Our target was low calcium response locus protein R, from Pseudomonas.

Its sequence: MKRDPISEWFEQHGYEVRAHFLRKTGIQLGWRFVDSGCEVAWRCEGQRVWIVMFRRLDTRLGLANPFAALYVLAEAARSVLPAPAWLYGNVQVLADSPLAGARLGRFYQRWAGAREPQPGWFELDANRVCSLQDMRKRQKLDRA

The starting antibody Fv, with its heavy chain (HC) and light chain (LC) each numbered sequentially: VH: QITLKESGPTLVKPTQTLTLTCTVSGFSVAKRSVHWIRQPPGKALEWLGVIKREDKTDYNAAFMSRLTITKDNSKNQVVLTMNNMDPVDTATYYCARFPTSATPTSYWGQGTLVTVSS VL: DIQMTQSPSSLSASVGDRVTITCKASQDVSSNLAWYQQKPGKAPKLLIYDAKSRATGVPDRFSGSGYGTDFTFTISSLQPEDIATYFCQQDLLQLWTFGQGTKLEIK

Every structure and outcome that follows was computed rather than measured.

## Mutant 1: LC K52F

For binding to the target, LC K52F was predicted to be beneficial. The original lysine, in CDR-L2, only grazed target Lys24, Thr25 and Gly26. Phenylalanine settled against that same loop and also reached target Phe21 on the adjoining strand.

Why might that help? An aromatic ring offers a broad surface to bury, and the mutation also removed a positive charge from beside a target lysine. Either could have contributed. This mutant became our baseline, the best design so far, on which the next was built.

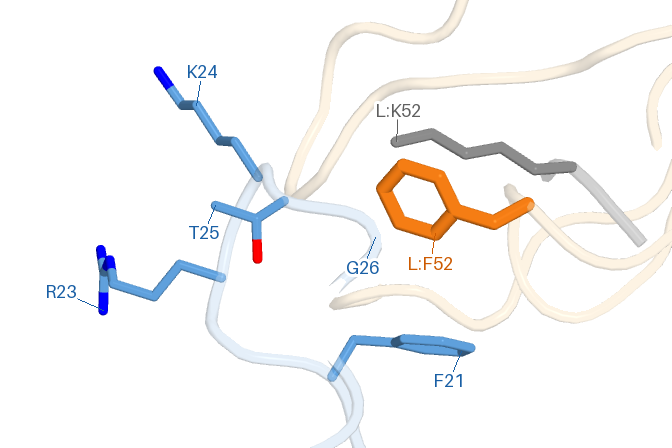
LC K52F, with the old side chain in gray, the new one in orange, and target Phe21, Arg23, Lys24, Thr25 and Gly26 in blue. Only one of the repeated predictions is pictured each time, with dashes for its possible hydrogen bonds; the text counts only contacts that most of the models share.

## Mutant 2: HC K31I and S101A

Bearing HC K31I and S101A, the binder was predicted to bind more strongly. In CDR-H1, Lys31 had brushed target Gln12 and Gly14, and isoleucine brushed only Gly14. In CDR-H3, Ala101 gave up serine's side-chain hydrogen bonds but kept the backbone pairing with target Val17 and the fit against Val17 and Trp31. It also reached target Arg3, and the backbones of HC Ala101 and Ala102 now hydrogen-bonded to target Glu11.

A methyl group may have suited that partly hydrophobic spot better than a hydroxyl, but we couldn't divide the credit between the mutations. Both entered the baseline.

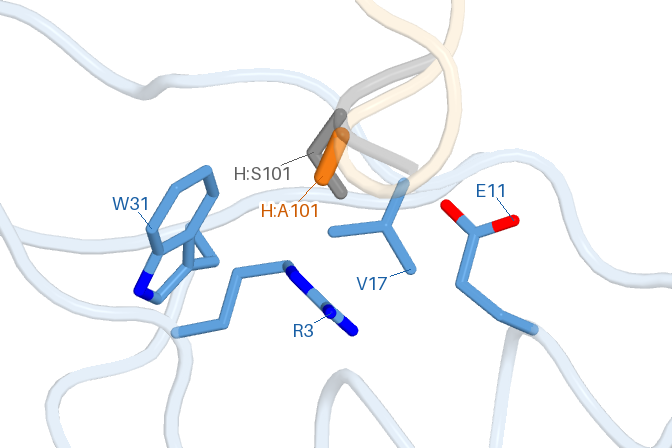
HC S101A beside target Arg3, Glu11, Val17 and Trp31.

## Mutant 3: LC L93I

As far as predicted binding went, LC L93I was neutral. Leucine in CDR-L3 had rested against target Leu57, whereas isoleucine, which branches closer to the backbone, found no steady partner. Apparently that hydrophobic contact was worth little. The baseline kept leucine.

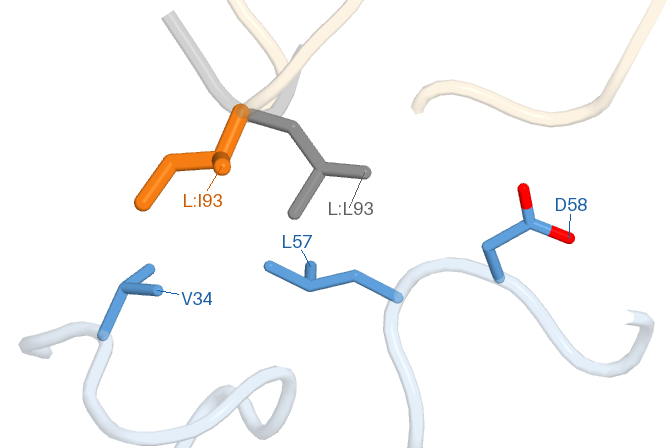
LC L93I with target Val34, Leu57 and Asp58.

## Mutant 4: HC T100E and A101D, LC S31W

Together, HC T100E, HC A101D and LC S31W were expected to leave the binder holding the target far less tightly. The complex could not be modelled reliably, so we had only the old contacts to reason from. HC Thr100 had hydrogen-bonded to target Glu11 and leaned on Glu16, while HC Ala101 lay against target Val17 and Trp31. LC Ser31 had scarcely reached target Arg32.

The new carboxylates plausibly met repulsion from those glutamates, and burying aspartate against hydrophobic residues is costly. The bulky tryptophan might also have interfered. None of the three was kept.

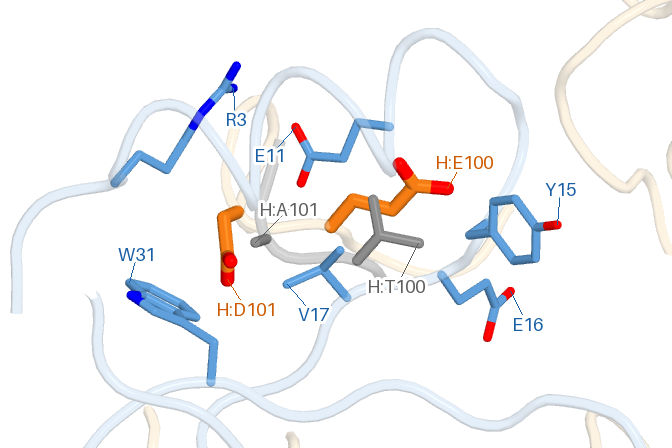
HC A101D and T100E with target Arg3, Glu11, Tyr15, Glu16, Val17 and Trp31.

## Mutant 5: LC S30E

Swapped into the baseline, LC S30E did not appreciably alter predicted binding. This CDR-L1 position traded a hydrogen bond with target Arg55 for a salt bridge. However, the glutamate also came near the like charge of target Glu39, and packing was lost between LC Asp50 and target Arg18, and between LC Phe52 and target Lys24. Gains and losses may have cancelled, and the baseline stood.

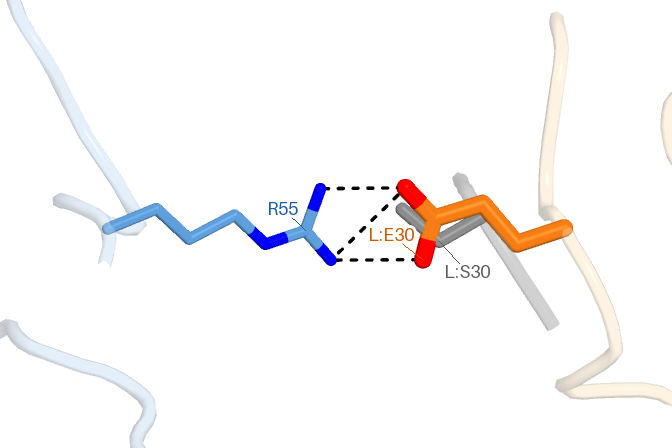
LC S30E beside target Arg55.

## Mutant 6: LC L93Q

Against the baseline, LC L93Q tied on computed affinity. Glutamine lay against target Leu57, as leucine had. So we had now seen three side chains fare alike here, whether polar or hydrophobic, touching or not, which suggested a tolerant position. Leucine stayed.

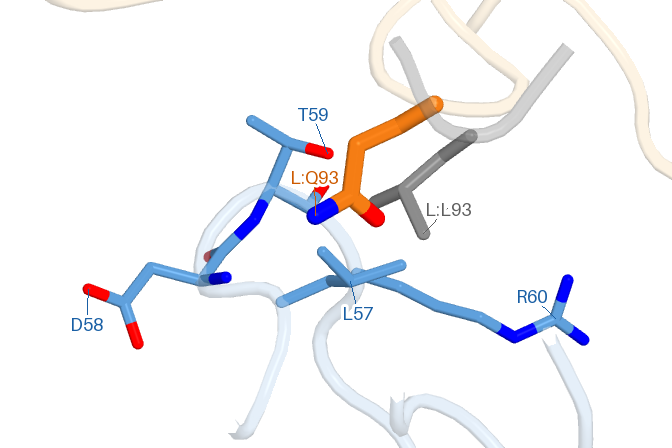
LC L93Q with target Leu57, Asp58, Thr59 and Arg60.

## Mutant 7: HC T100S

For modelled binding, HC T100S was inconsequential. Serine preserved the hydrogen bond to target Glu11 but lost threonine's contact with Glu16. Both residues carry a hydroxyl, and threonine's extra methyl group seemed dispensable. The baseline retained threonine.

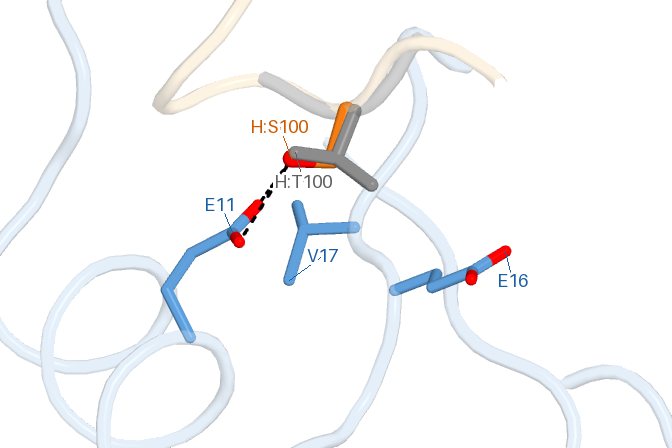
HC T100S with target Glu11, Glu16 and Val17.

## Mutant 8: LC S30E, S31H and A55V

Carrying LC S30E, S31H and A55V, the binder was computed to bind more strongly. Glu30 again formed a salt bridge with target Arg55, close to Glu39. Where Ser31 had just skimmed target Arg32, histidine nestled against Phe21 and Arg23 and hydrogen-bonded to the backbone of Thr25. LC position 55, in CDR-L2, made no steady contact before or after. Meanwhile, LC Asp50 lost its packing with target Arg18, as did LC Phe52 with target Lys24 and Thr25.

Since S30E alone had been neutral, histidine's ring was a tempting explanation, though this mutant didn't isolate it. All three mutations went into the baseline.

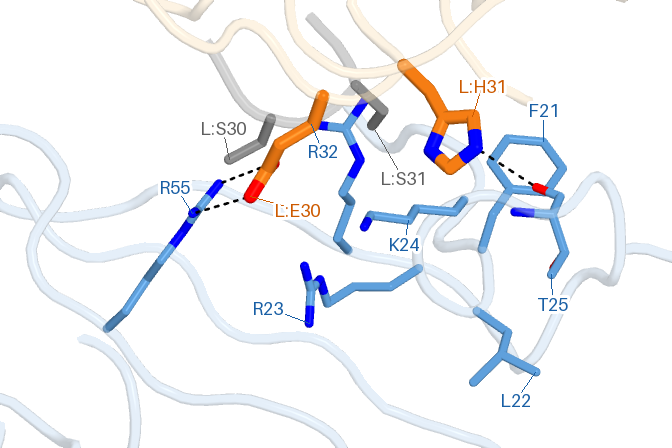
LC S31H and S30E with target Phe21 through Thr25, Arg32 and Arg55.

## Mutant 9: LC H31N

In terms of predicted binding, LC H31N was detrimental. Asparagine made only glancing contact with target Phe21, and lost both the fit against Arg23 and the bond to the Thr25 backbone. Here we had a direct test of the position. Asparagine can form hydrogen bonds too, so what it lacked was probably histidine's reach and flat ring surface. Histidine stayed.

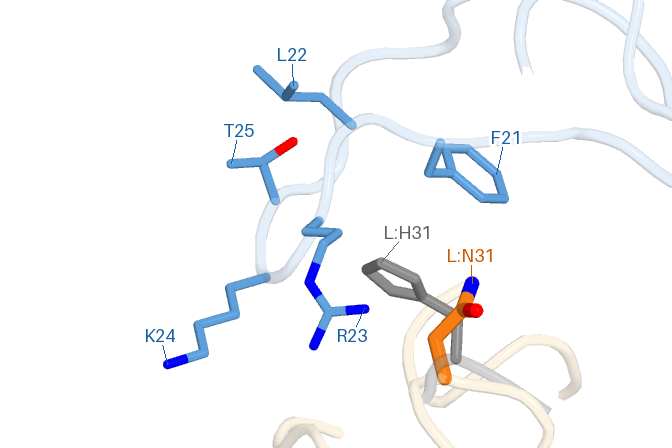
LC H31N beside target Phe21, Leu22, Arg23, Lys24 and Thr25.

## Mutant 10: HC S33H and A102D

HC S33H and A102D were expected to leave binding about as tight as before. In CDR-H1, His33 kept serine's hydrogen bonding to target Glu16, pressed against that residue, and added a bond to the Gly14 backbone. Asp102 kept alanine's contacts with target Glu11 but put a negative charge beside it. Target Glu11 also lost its salt bridge with HC Arg32 and its hydrogen bond with HC Thr100, and HC Ile31 slipped off target Gly14.

One mutation may have offset the other, or neither may have mattered much. Neither was carried forward.

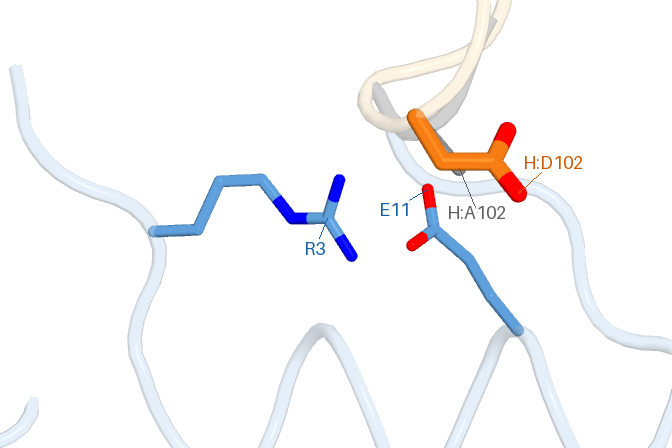
HC A102D with target Arg3 and Glu11.

## Mutant 11: LC L95P

Introduced into the baseline, LC L95P boosted predicted binding. Neither leucine nor proline made steady contact with the target, so look at the neighbours in CDR-L3. LC Leu93 gained contact with target Asp58, and LC Gln94 gained a backbone hydrogen bond to target Arg60, although HC Ile31 lost its contact with target Gly14.

Proline restricts the backbone, and it may have held the loop in a shape that presented those neighbours better. It joined the baseline.

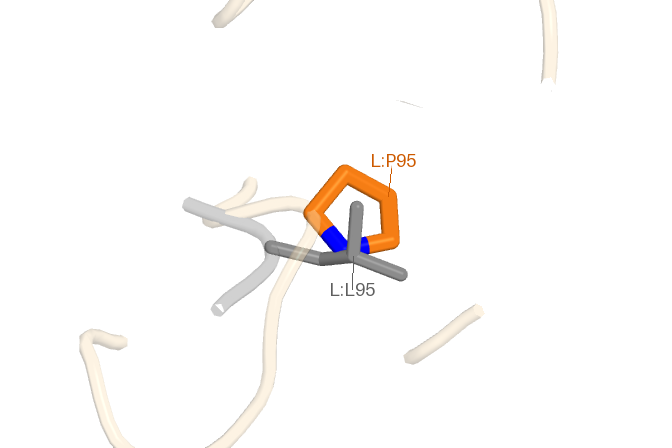
LC L95P, with no target residue near enough to be drawn.

## Mutant 12: HC S33K, LC E30Y and N32E

Against the baseline, the combination of HC S33K, LC E30Y and LC N32E lost on predicted affinity. HC Lys33 replaced serine's hydrogen bonds to target Glu16 with packing and a salt bridge. LC Tyr30 exchanged the salt bridge to target Arg55 for a hydrogen bond and packing. LC Asn32 had hydrogen-bonded to target Arg32, whereas glutamate formed salt bridges with Arg18 and Arg32 but approached Glu39. HC Ala101 also lost its backbone bond to target Glu11.

Charged groups must shed water to pair up, and perhaps the new bridges did not repay that cost and the lost hydrogen bonds. We couldn't blame any single mutation, and all were dropped.

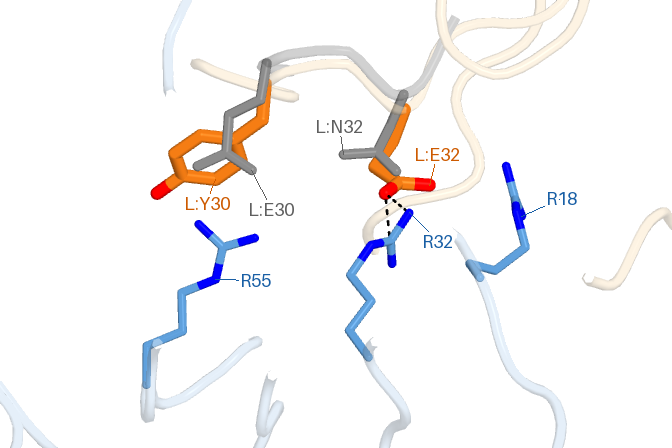
LC N32E and E30Y with target Arg18, Arg32 and Arg55.

## Mutant 13: HC S33R

For binding to the target, HC S33R was predicted to make little difference. Arginine lay along target Glu16 without serine's hydrogen bonds and, despite its charge, without a salt bridge. Elsewhere, LC Glu30 came close to target Glu39. The long side chain's packing may have compensated, but the contacts didn't fully explain the tie. Serine remained.

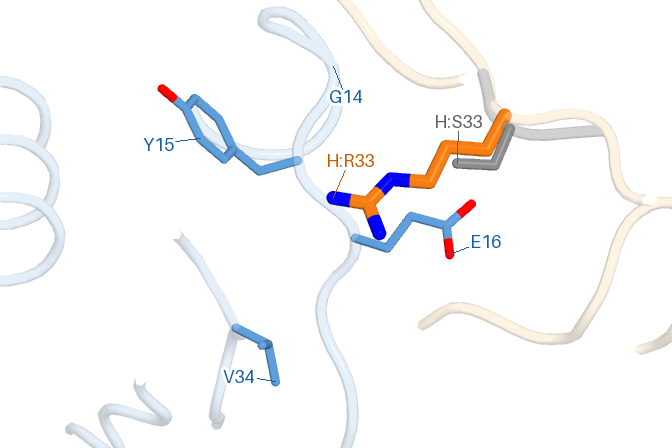
HC S33R with target Gly14, Tyr15, Glu16 and Val34.

## Mutant 14: HC A102W

With HC A102W, the binder's modelled binding strength was essentially unchanged. Alanine had engaged only target Glu11, while tryptophan spread across Arg3, Ser7, Glu8 and Glu11. In exchange, the backbone bonds from HC positions 101 and 102 to target Glu11 disappeared, as did the contacts of HC Ala101 with target Arg3 and LC His31 with target Arg23. The added surface seemed only to replace what was lost, and the baseline kept alanine.

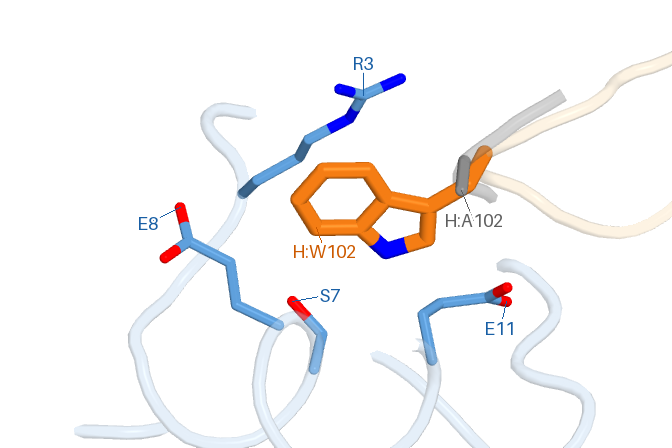
HC A102W with target Arg3, Ser7, Glu8 and Glu11.

## The final design and what the predictions favored

The best design overall was mutant 11, carrying HC K31I and S101A with LC S30E, S31H, K52F, A55V and L95P. It was predicted to bind far better than the start, and its interface was modelled with confidence.

Its sequence: VH: QITLKESGPTLVKPTQTLTLTCTVSGFSVAIRSVHWIRQPPGKALEWLGVIKREDKTDYNAAFMSRLTITKDNSKNQVVLTMNNMDPVDTATYYCARFPTAATPTSYWGQGTLVTVSS VL: DIQMTQSPSSLSASVGDRVTITCKASQDVEHNLAWYQQKPGKAPKLLIYDAFSRVTGVPDRFSGSGYGTDFTFTISSLQPEDIATYFCQQDLLQPWTFGQGTKLEIK

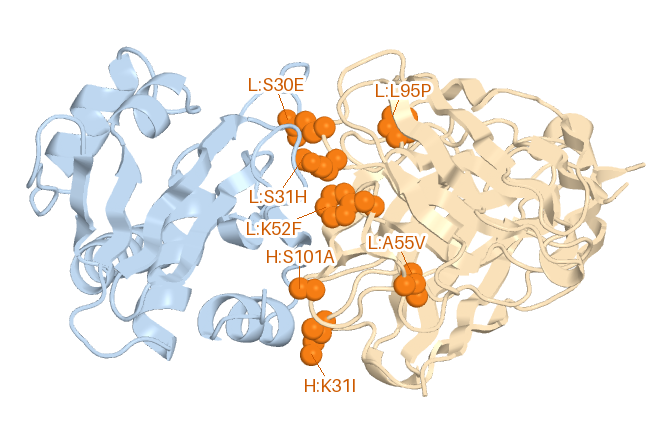
The whole final complex, with the target in pale blue, the binder in pale orange, and side chains that differ from the start as orange spheres.

So what did this target want? The predictions most clearly favored rings around target Phe21 and the loop after it: phenylalanine at LC 52, and histidine at LC 31, where it could also bond to the backbone. They also favored proline at LC 95, probably for loop shape.

On the heavy chain, the favored design set small, uncharged residues at positions 100 to 102 against target Glu11, Glu16 and Val17, with threonine or serine serving at 100. Other contacts were never tested alone. HC Arg32 and Arg53 paired with target Glu11 and Asp35, LC Asp50 and Asp91 with target Arg18, and LC Asn32 with target Arg32, while LC Tyr67 covered target Arg23 and Lys24. HC 33, HC 102, LC 30 and LC 93 tolerated the single mutations tried.

As for what to avoid, the predictions argued against shrinking LC His31 to asparagine. Less directly, since the evidence came from combined mutations, they argued against acids at HC 100 and 101 and against trading established hydrogen bonds for several new charges. An extra salt bridge or a larger side chain was not by itself enough to improve predicted binding.